Tuning an antibody against PSPTO_1630

The surface covered by the binder combined the target's partly helical N-terminal stretch with strands and a loop from further along its chain. The target was the UPF0270 protein PSPTO_1630 of Pseudomonas syringae pv. tomato, and the binder was an antibody Fv. All structures and changes in binding described here were computed, not measured.

Target sequence: MLIPYDQLEPDTLTRLIEDFVTREGTDNGDETPLQTRVLRVRHALTKGQAVIFFDLESQQCQLMLKHDVPKEFFD

Starting antibody: VH: QVQLVQSGAEVKKPGSSVKVSCKASGYSSVELIDSWVRQAPGQGLEWIGGINTDSGDTNYNAKFQGRVTITVDKSTTTAYMELSSLRSEDTAVYFCARSATFFKGKAFLVWGQGTTVTVSS VL: DIQMTQSPSSLSASVGDRVTITCKASQSIDIYLAWYQQKPGKAPKFLIYAASIKASGVPDRFSGSGSGTDFTLTISSLQPEDFATYFCQQIYSSPYTFGQGTKLEIK

Modelled complex:
Amino acid sequence: MLIPYDQLEPDTLTRLIEDFVTREGTDNGDETPLQTRVLRVRHALTKGQAVIFFDLESQQCQLMLKHDVPKEFFD
Amino acid sequence: QVQLVQSGAEVKKPGSSVKVSCKASGYSSVELIDSWVRQAPGQGLEWIGGINTDSGDTNYNAKFQGRVTITVDKSTTTAYMELSSLRSEDTAVYFCARSATFFKGKAFLVWGQGTTVTVSS
Amino acid sequence: DIQMTQSPSSLSASVGDRVTITCKASQSIDIYLAWYQQKPGKAPKFLIYAASIKASGVPDRFSGSGSGTDFTLTISSLQPEDFATYFCQQIYSSPYTFGQGTKLEIK
């Protein structure tokens, strides 16, 4: 299920953003500071370009880019 | 798929105690809150309390404060709810349930099958 | 404690009907209301988080709405498997109180 990012506890949201930044190819020699990359993801969340997906089966949250989410979840 | 499996039915006398177990099976999430809810026959649902499985912090409904103890054994992924000084009005089905620490608002996402506790003389 | 009052207490309807169940809080709970479905002899099943957000696998015919004190659960085209008791719960503050339930019977 898609959860509005403002329904997460602030510390949880921060951890999801930091995990996303670490996981999503920041290893390509990109030396952009972590804080700058975190702010870019926060902007993407506020613009709806990134979303929070909660998988009820695994009970885990994932931050995902909107285009990576199967379209059936936007209805 | 996560399942919560509870211990079997209990028949107890007034003044005694009952300890119900709730074990997670299948996939297990990190940072769960195990909560306990009861339902008297033909009645609605009543929140008893919960425990954060990481910190061990408990939160009890004031109605049960002093009679209830909720604990977790992390090594077996098993939660326990012990209710003491039982009365006939404690006759109910007791459910364990899980919520996540990271959501605002504490919805119960996964429920155990229930444990019937009957208190009679 | 926040009191939750459901209406109606019971309801009979036919397959294909649109049904609406209401839940009223004694004080504002913002959007922090959950809905559950319970079939006889079974545990409650989580349906809706925060008034309107459906859990995975909940059929499209189910929808929730509301904020503040007044909330609704709607089933747009009733199916035979929807025969159950429905509970609302305020998830705003402890103790997390439930409505008394609405028993839905299918004619």

Antibody residues carry H: or L: for the heavy or light chain, each numbered sequentially, and target residues have no prefix. Each step modified, and was compared with, the current lead, the best design up to that point.

Step 1 put threonine in place of H:Phe102 and phenylalanine in place of H:Leu109, both in CDR-H3, rendering the binder less potent in the prediction. Neither the start nor the variant could be placed reliably on the target, so contacts offered no explanation.

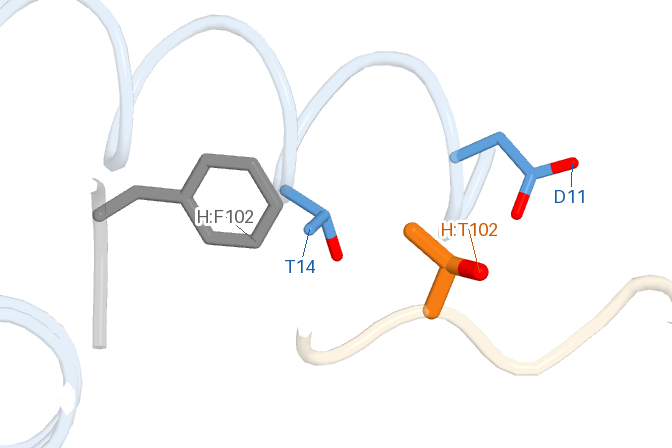
Threonine (orange) in place of H:Phe102 (gray), near target Asp11 and Thr14 (blue), with the old binder overlaid on the new pose. Only one of the repeated predictions is pictured each time, with dashes for its possible hydrogen bonds; the text follows the consensus of the predictions, so the two can differ.

In step 2, tryptophan in place of H:Phe102 and tyrosine in place of H:Phe103 appeared detrimental to predicted binding. Both aromatic side chains grew and gained a polar group, but the binding mode remained uncertain.

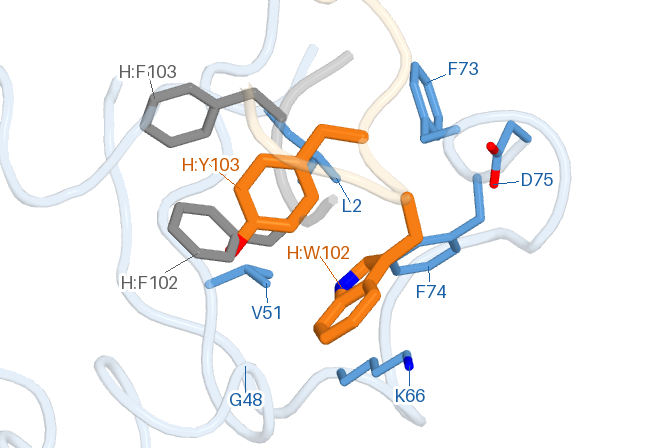
H:Trp102 and H:Tyr103 over the superimposed phenylalanines, near target Leu2, Val51, Phe73 and Phe74.

With leucine in place of H:Arg98 in step 3, the antibody was predicted to bind less readily. The base of CDR-H3 lost a positive charge, with no dependable pose to show why that might matter.

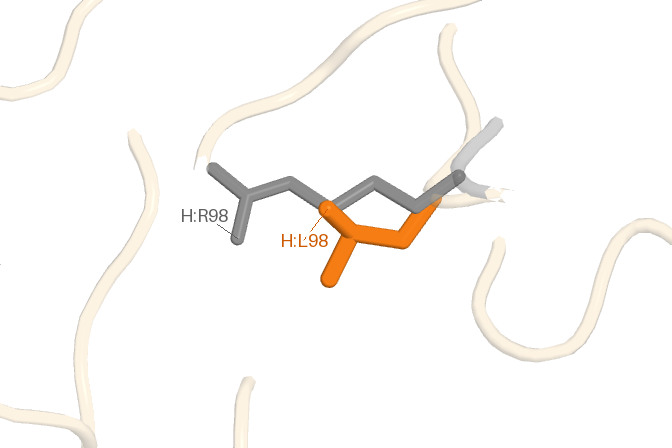
Leucine over the superimposed H:Arg98, with no target residue close enough to draw.

The step 4 variant, with aspartate in place of H:Glu31 in CDR-H1, was expected to keep about the same affinity. The side chain shortened but kept its charge, the pose stayed unresolved, and the start remained the current lead.

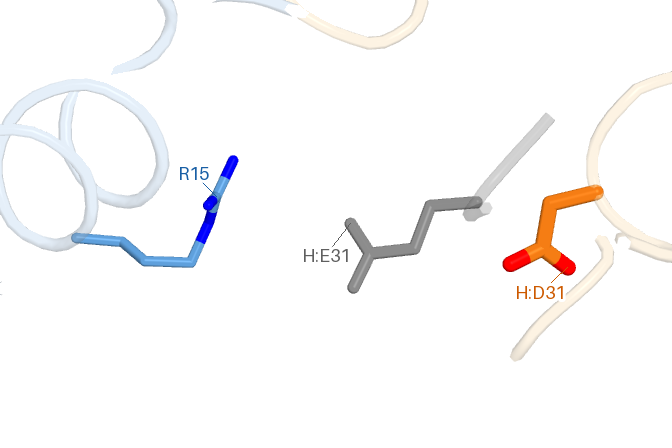
Aspartate in place of H:Glu31, near target Arg15.

Step 5 put aspartate in place of H:Ser55 in CDR-H2, glutamate in place of H:Phe102 and asparagine in place of H:Leu109, and predicted affinity went down. The loops became more polar and acidic, but no trustworthy contacts emerged to explain the decline.

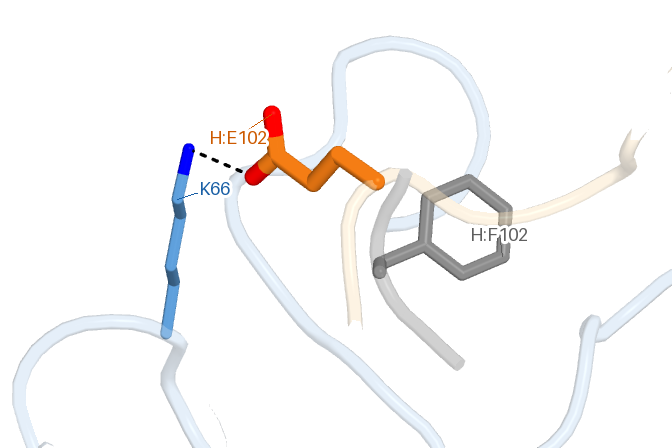
Glutamate over the superimposed H:Phe102, near target Lys66.

In step 6, proline in place of H:Ala100 and alanine in place of H:Phe102 made the modelled antibody bind far better, and it became the current lead. A credible pose emerged: H:Pro100 rested on Phe54, while H:Ala102 lay against Thr12 and hydrogen-bonded to Glu9, backbone to backbone. Proline may have stiffened CDR-H3 while alanine let it approach closely, though this step could not separate their effects.

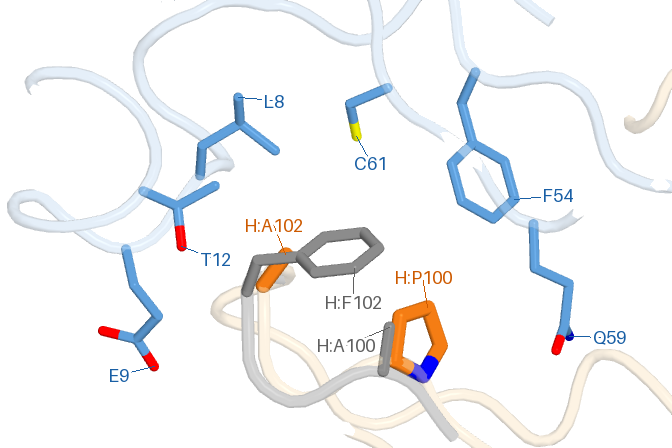
The H:Pro100 and H:Ala102 substitutions, near target Glu9, Thr12 and Phe54.

Step 7 put leucine in place of H:Tyr27 in CDR-H1 and arginine in place of H:Lys104 in CDR-H3, rendering the binder far less potent by prediction. The lysine had lain along Asp6, Gln7, Leu8 and Glu9. Arginine still hydrogen-bonded to the target backbone but packed only against Gln7, and the salt bridge from H:Lys106 to Glu9 disappeared. New contacts from H:Leu27 to Ser58 and Gln59 apparently did not compensate.

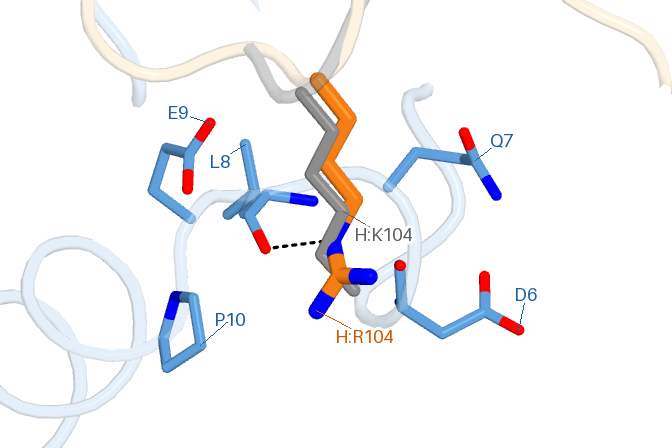
Arginine in place of H:Lys104, beside target Asp6 through Pro10.

In step 8, glutamate in place of H:Ser29 and asparagine in place of L:Ile31 appeared inconsequential for predicted binding. Before and after, these CDR-H1 and CDR-L1 positions only grazed Gln60 and Gln7 respectively, which probably explained their tolerance. Neither substitution was kept.

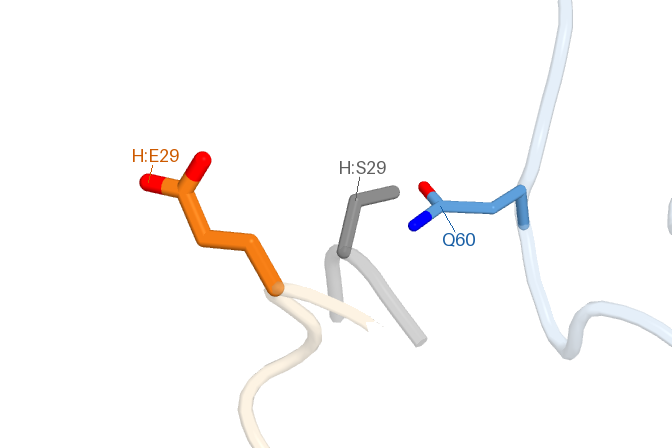
Glutamate in place of H:Ser29, near target Gln60.

With phenylalanine in place of H:Leu109 in step 9, the antibody was predicted to bind less readily. The ring met Phe54 and Leu56 as leucine had, but L:Tyr32 and L:Tyr49 lost their packing against Gln7, and H:Lys104 its packing against Asp6. The extra bulk may have shifted the fit.

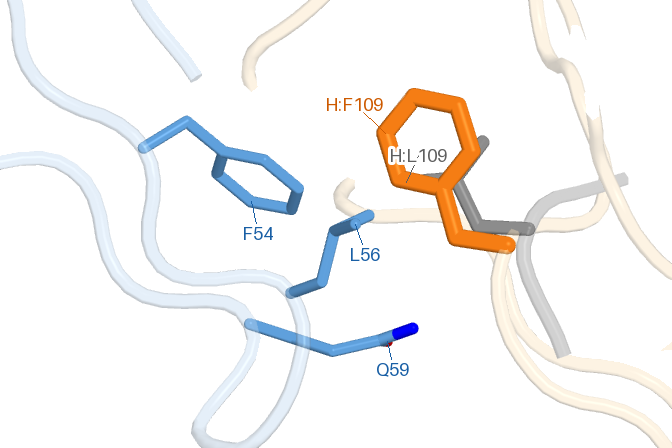
Phenylalanine in place of H:Leu109, near target Phe54, Leu56 and Gln59.

The step 10 variant, with leucine in place of H:Thr101, valine in place of L:Leu33 and aspartate in place of L:Ser94, was expected to gain slightly in affinity. All three were carried forward. The CDR-H3 position only brushed Glu9 either way, and the CDR-L1 and CDR-L3 positions had no lasting target partner, so contacts did not explain the gain.

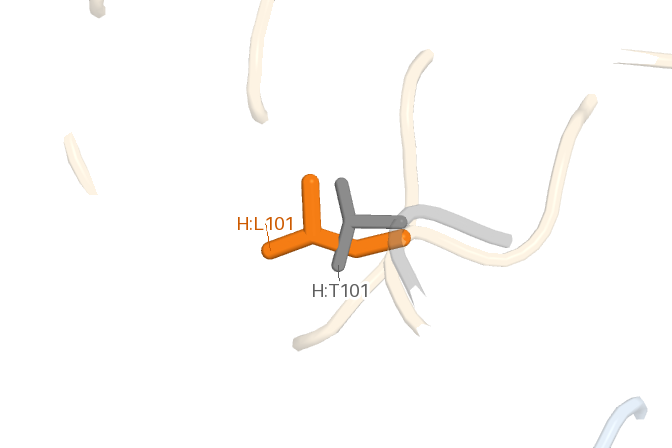
Leucine in place of H:Thr101, with no target residue close enough to draw.

Step 11 put arginine in place of H:Lys104 on its own, and predicted affinity fell steeply. The pose became unreliable, although the positive charge was preserved. Lysine's slender chain probably fitted along Asp6 to Glu9 in a way that arginine's broad guanidinium group could not.

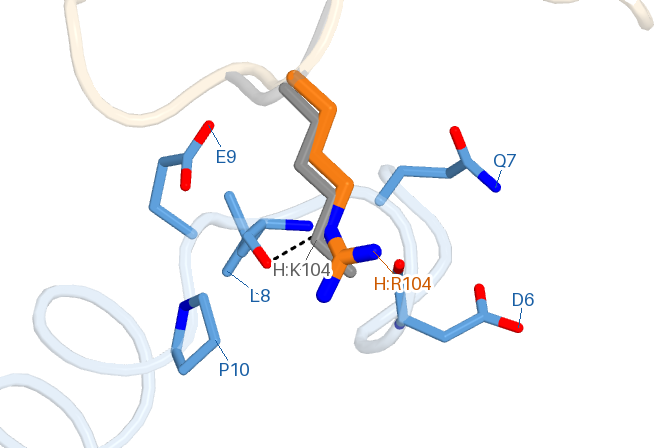
Arginine in place of H:Lys104, alongside target Asp6 through Pro10.

In step 12, threonine in place of H:Leu32, valine in place of H:Ile33 and glycine in place of L:Asp30 probably made the modelled antibody bind worse. Among these CDR-H1 and CDR-L1 residues, only H:Leu32 had a contact to lose, a glancing one with Gln59, so the cause was unclear.

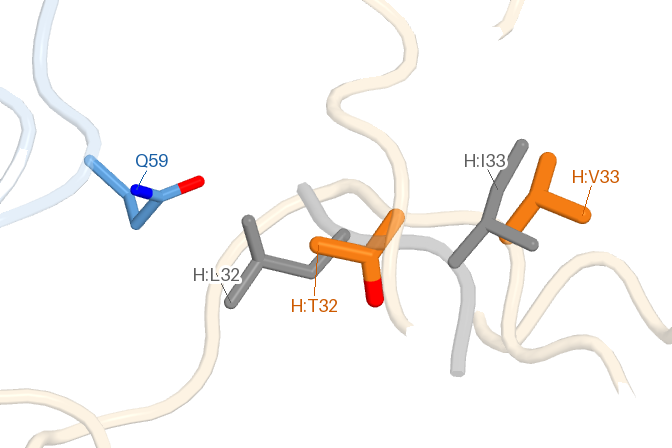
The H:Thr32 and H:Val33 substitutions, near target Gln59.

With alanine in place of H:Leu109 in step 13, the antibody was predicted to bind far less readily, and its pose became uncertain. A methyl group presumably could not cover Phe54 and Leu56 as leucine had. Together with step 9, this suggested a need for a medium-sized hydrophobic side chain.

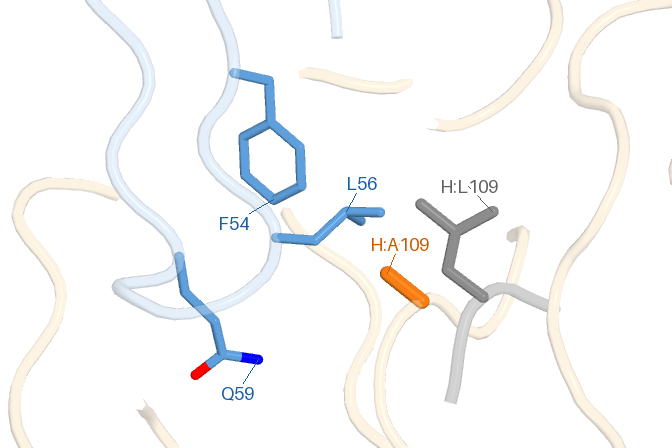
Alanine in place of H:Leu109, near target Phe54, Leu56 and Gln59.

The step 14 variant, with histidine in place of H:Lys104 and isoleucine in place of H:Val110, was expected to lose much of its affinity. No reliable pose remained. Since H:Val110 had only skimmed Gln59, losing the lysine's reach along the target was the likelier cause, though neither substitution was isolated.

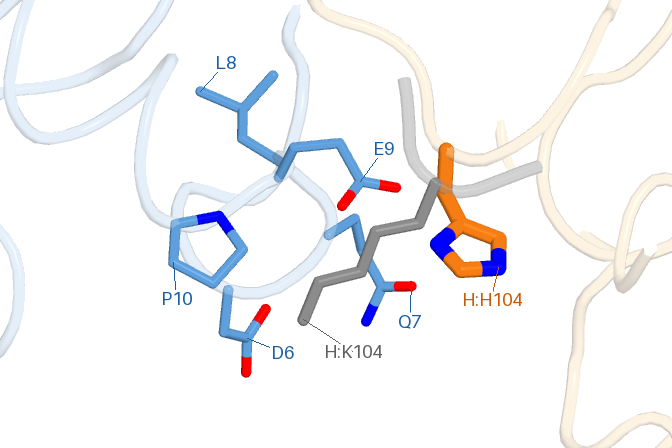
Histidine in place of H:Lys104, beside target Asp6 through Pro10.

Step 15 put phenylalanine back in place of H:Ala102, and predicted affinity went down. The residue kept its Glu9 backbone bond and Thr12 contact and also reached Phe54 and Cys61, but H:Lys104 no longer packed against Glu9. Alanine was thus preferred in its own right, perhaps because the ring crowded the loop.

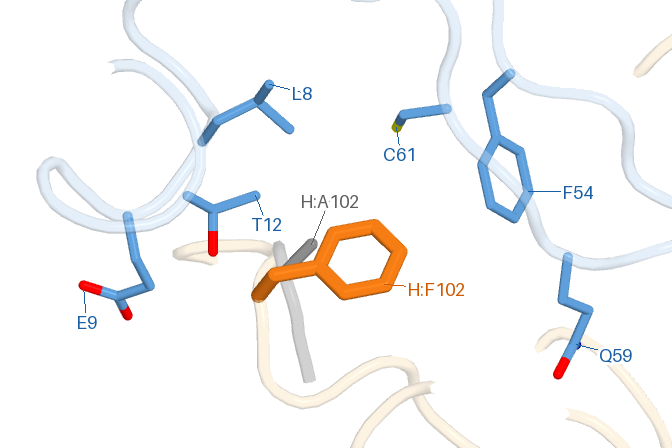
Phenylalanine in place of H:Ala102, near target Glu9, Thr12, Phe54 and Cys61.

In step 16, isoleucine in place of H:Phe103 made the modelled antibody bind worse. The ring had nestled among hydrophobic Ile3, Leu8 and Phe54, whereas isoleucine made only faint contacts, and the H:Lys106 salt bridge was lost. The shorter, branched side chain seemed unable to fill that patch.

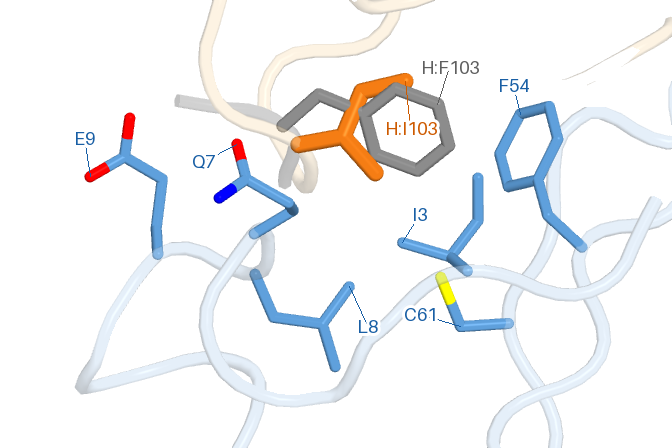
Isoleucine in place of H:Phe103, near target Ile3, Leu8 and Phe54.

Step 17 put methionine in place of H:Phe103 and leucine in place of L:Ser56 in CDR-L2, rendering the binder far less potent in the model. Methionine held Ile3 and Phe54 but missed Leu8, while leucine traded serine's hydrogen bond to the Met1 backbone for contact with Phe73. Either loss could have contributed.

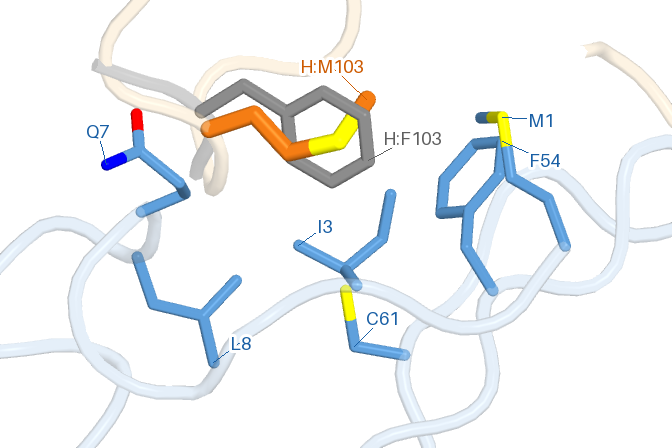
Methionine in place of H:Phe103, near target Met1, Ile3, Leu8 and Phe54.

In step 18, aspartate in place of H:Glu31 appeared slightly beneficial to predicted binding and joined the current lead. Contacts did not explain this, since glutamate's salt bridge with Arg15 was lost and aspartate found no steady partner. The same substitution had been neutral in step 4, so its value seemed to depend on the surrounding design.

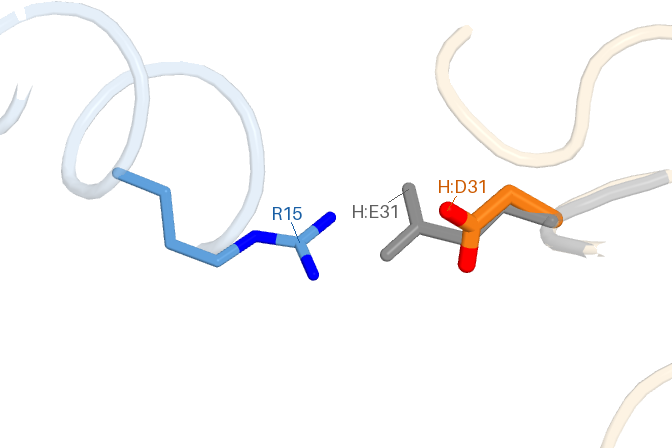
Aspartate in place of H:Glu31, shown with target Arg15.

With tyrosine in place of H:Val110, threonine in place of framework L:Tyr49 and leucine in place of neighbouring L:Ala50 in step 19, the antibody was predicted to bind much as before. H:Tyr110 kept the Gln59 contact and added packing and a hydrogen bond to the backbone at Leu56. L:Leu50 took up the Gln7 contact that L:Thr49 lacked, while L:Phe46 lost Leu56. Gains and losses may have cancelled, and the current lead stood.

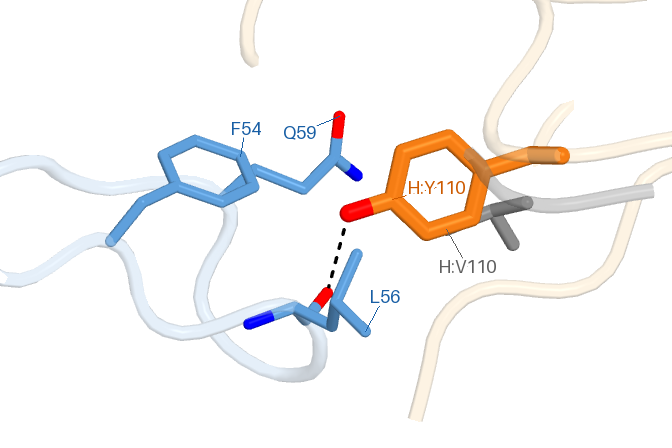
Tyrosine in place of H:Val110, near target Phe54, Leu56 and Gln59.

The best design overall came from step 18 and carried H:Asp31, H:Pro100, H:Leu101, H:Ala102, L:Val33 and L:Asp94. It was predicted to bind far better than the start, with moderate confidence in its interface.

Final antibody: VH: QVQLVQSGAEVKKPGSSVKVSCKASGYSSVDLIDSWVRQAPGQGLEWIGGINTDSGDTNYNAKFQGRVTITVDKSTTTAYMELSSLRSEDTAVYFCARSPLAFKGKAFLVWGQGTTVTVSS VL: DIQMTQSPSSLSASVGDRVTITCKASQSIDIYVAWYQQKPGKAPKFLIYAASIKASGVPDRFSGSGSGTDFTLTISSLQPEDFATYFCQQIYSDPYTFGQGTKLEIK

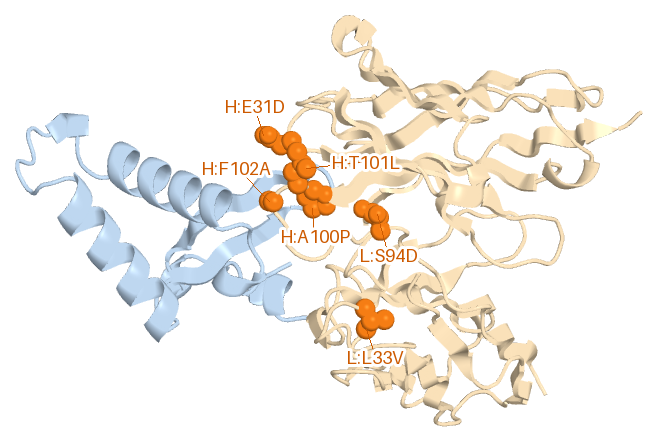
The final complex, with the target pale blue, the binder pale orange and the substituted side chains as orange spheres.

The predictions favored a binder whose CDR-H3 followed the target backbone from Asp6 to Glu9 and covered the hydrophobic patch around Phe54. That meant small H:Ala102 paired with rigid H:Pro100, aromatic H:Phe103 against Ile3, Leu8 and Phe54, slender H:Lys104 along the backbone, and medium-sized H:Leu109 on Phe54 and Leu56. In support, positive H:Lys106 paired with Glu9, L:Tyr32 and L:Tyr49 held Gln7, and L:Ser56 hydrogen-bonded to Met1. The predictions disfavored bulk at H:102, non-aromatic replacements at H:103, arginine or histidine at H:104, and a larger or much smaller side chain at H:109, while leaving more freedom at the rim of the interface.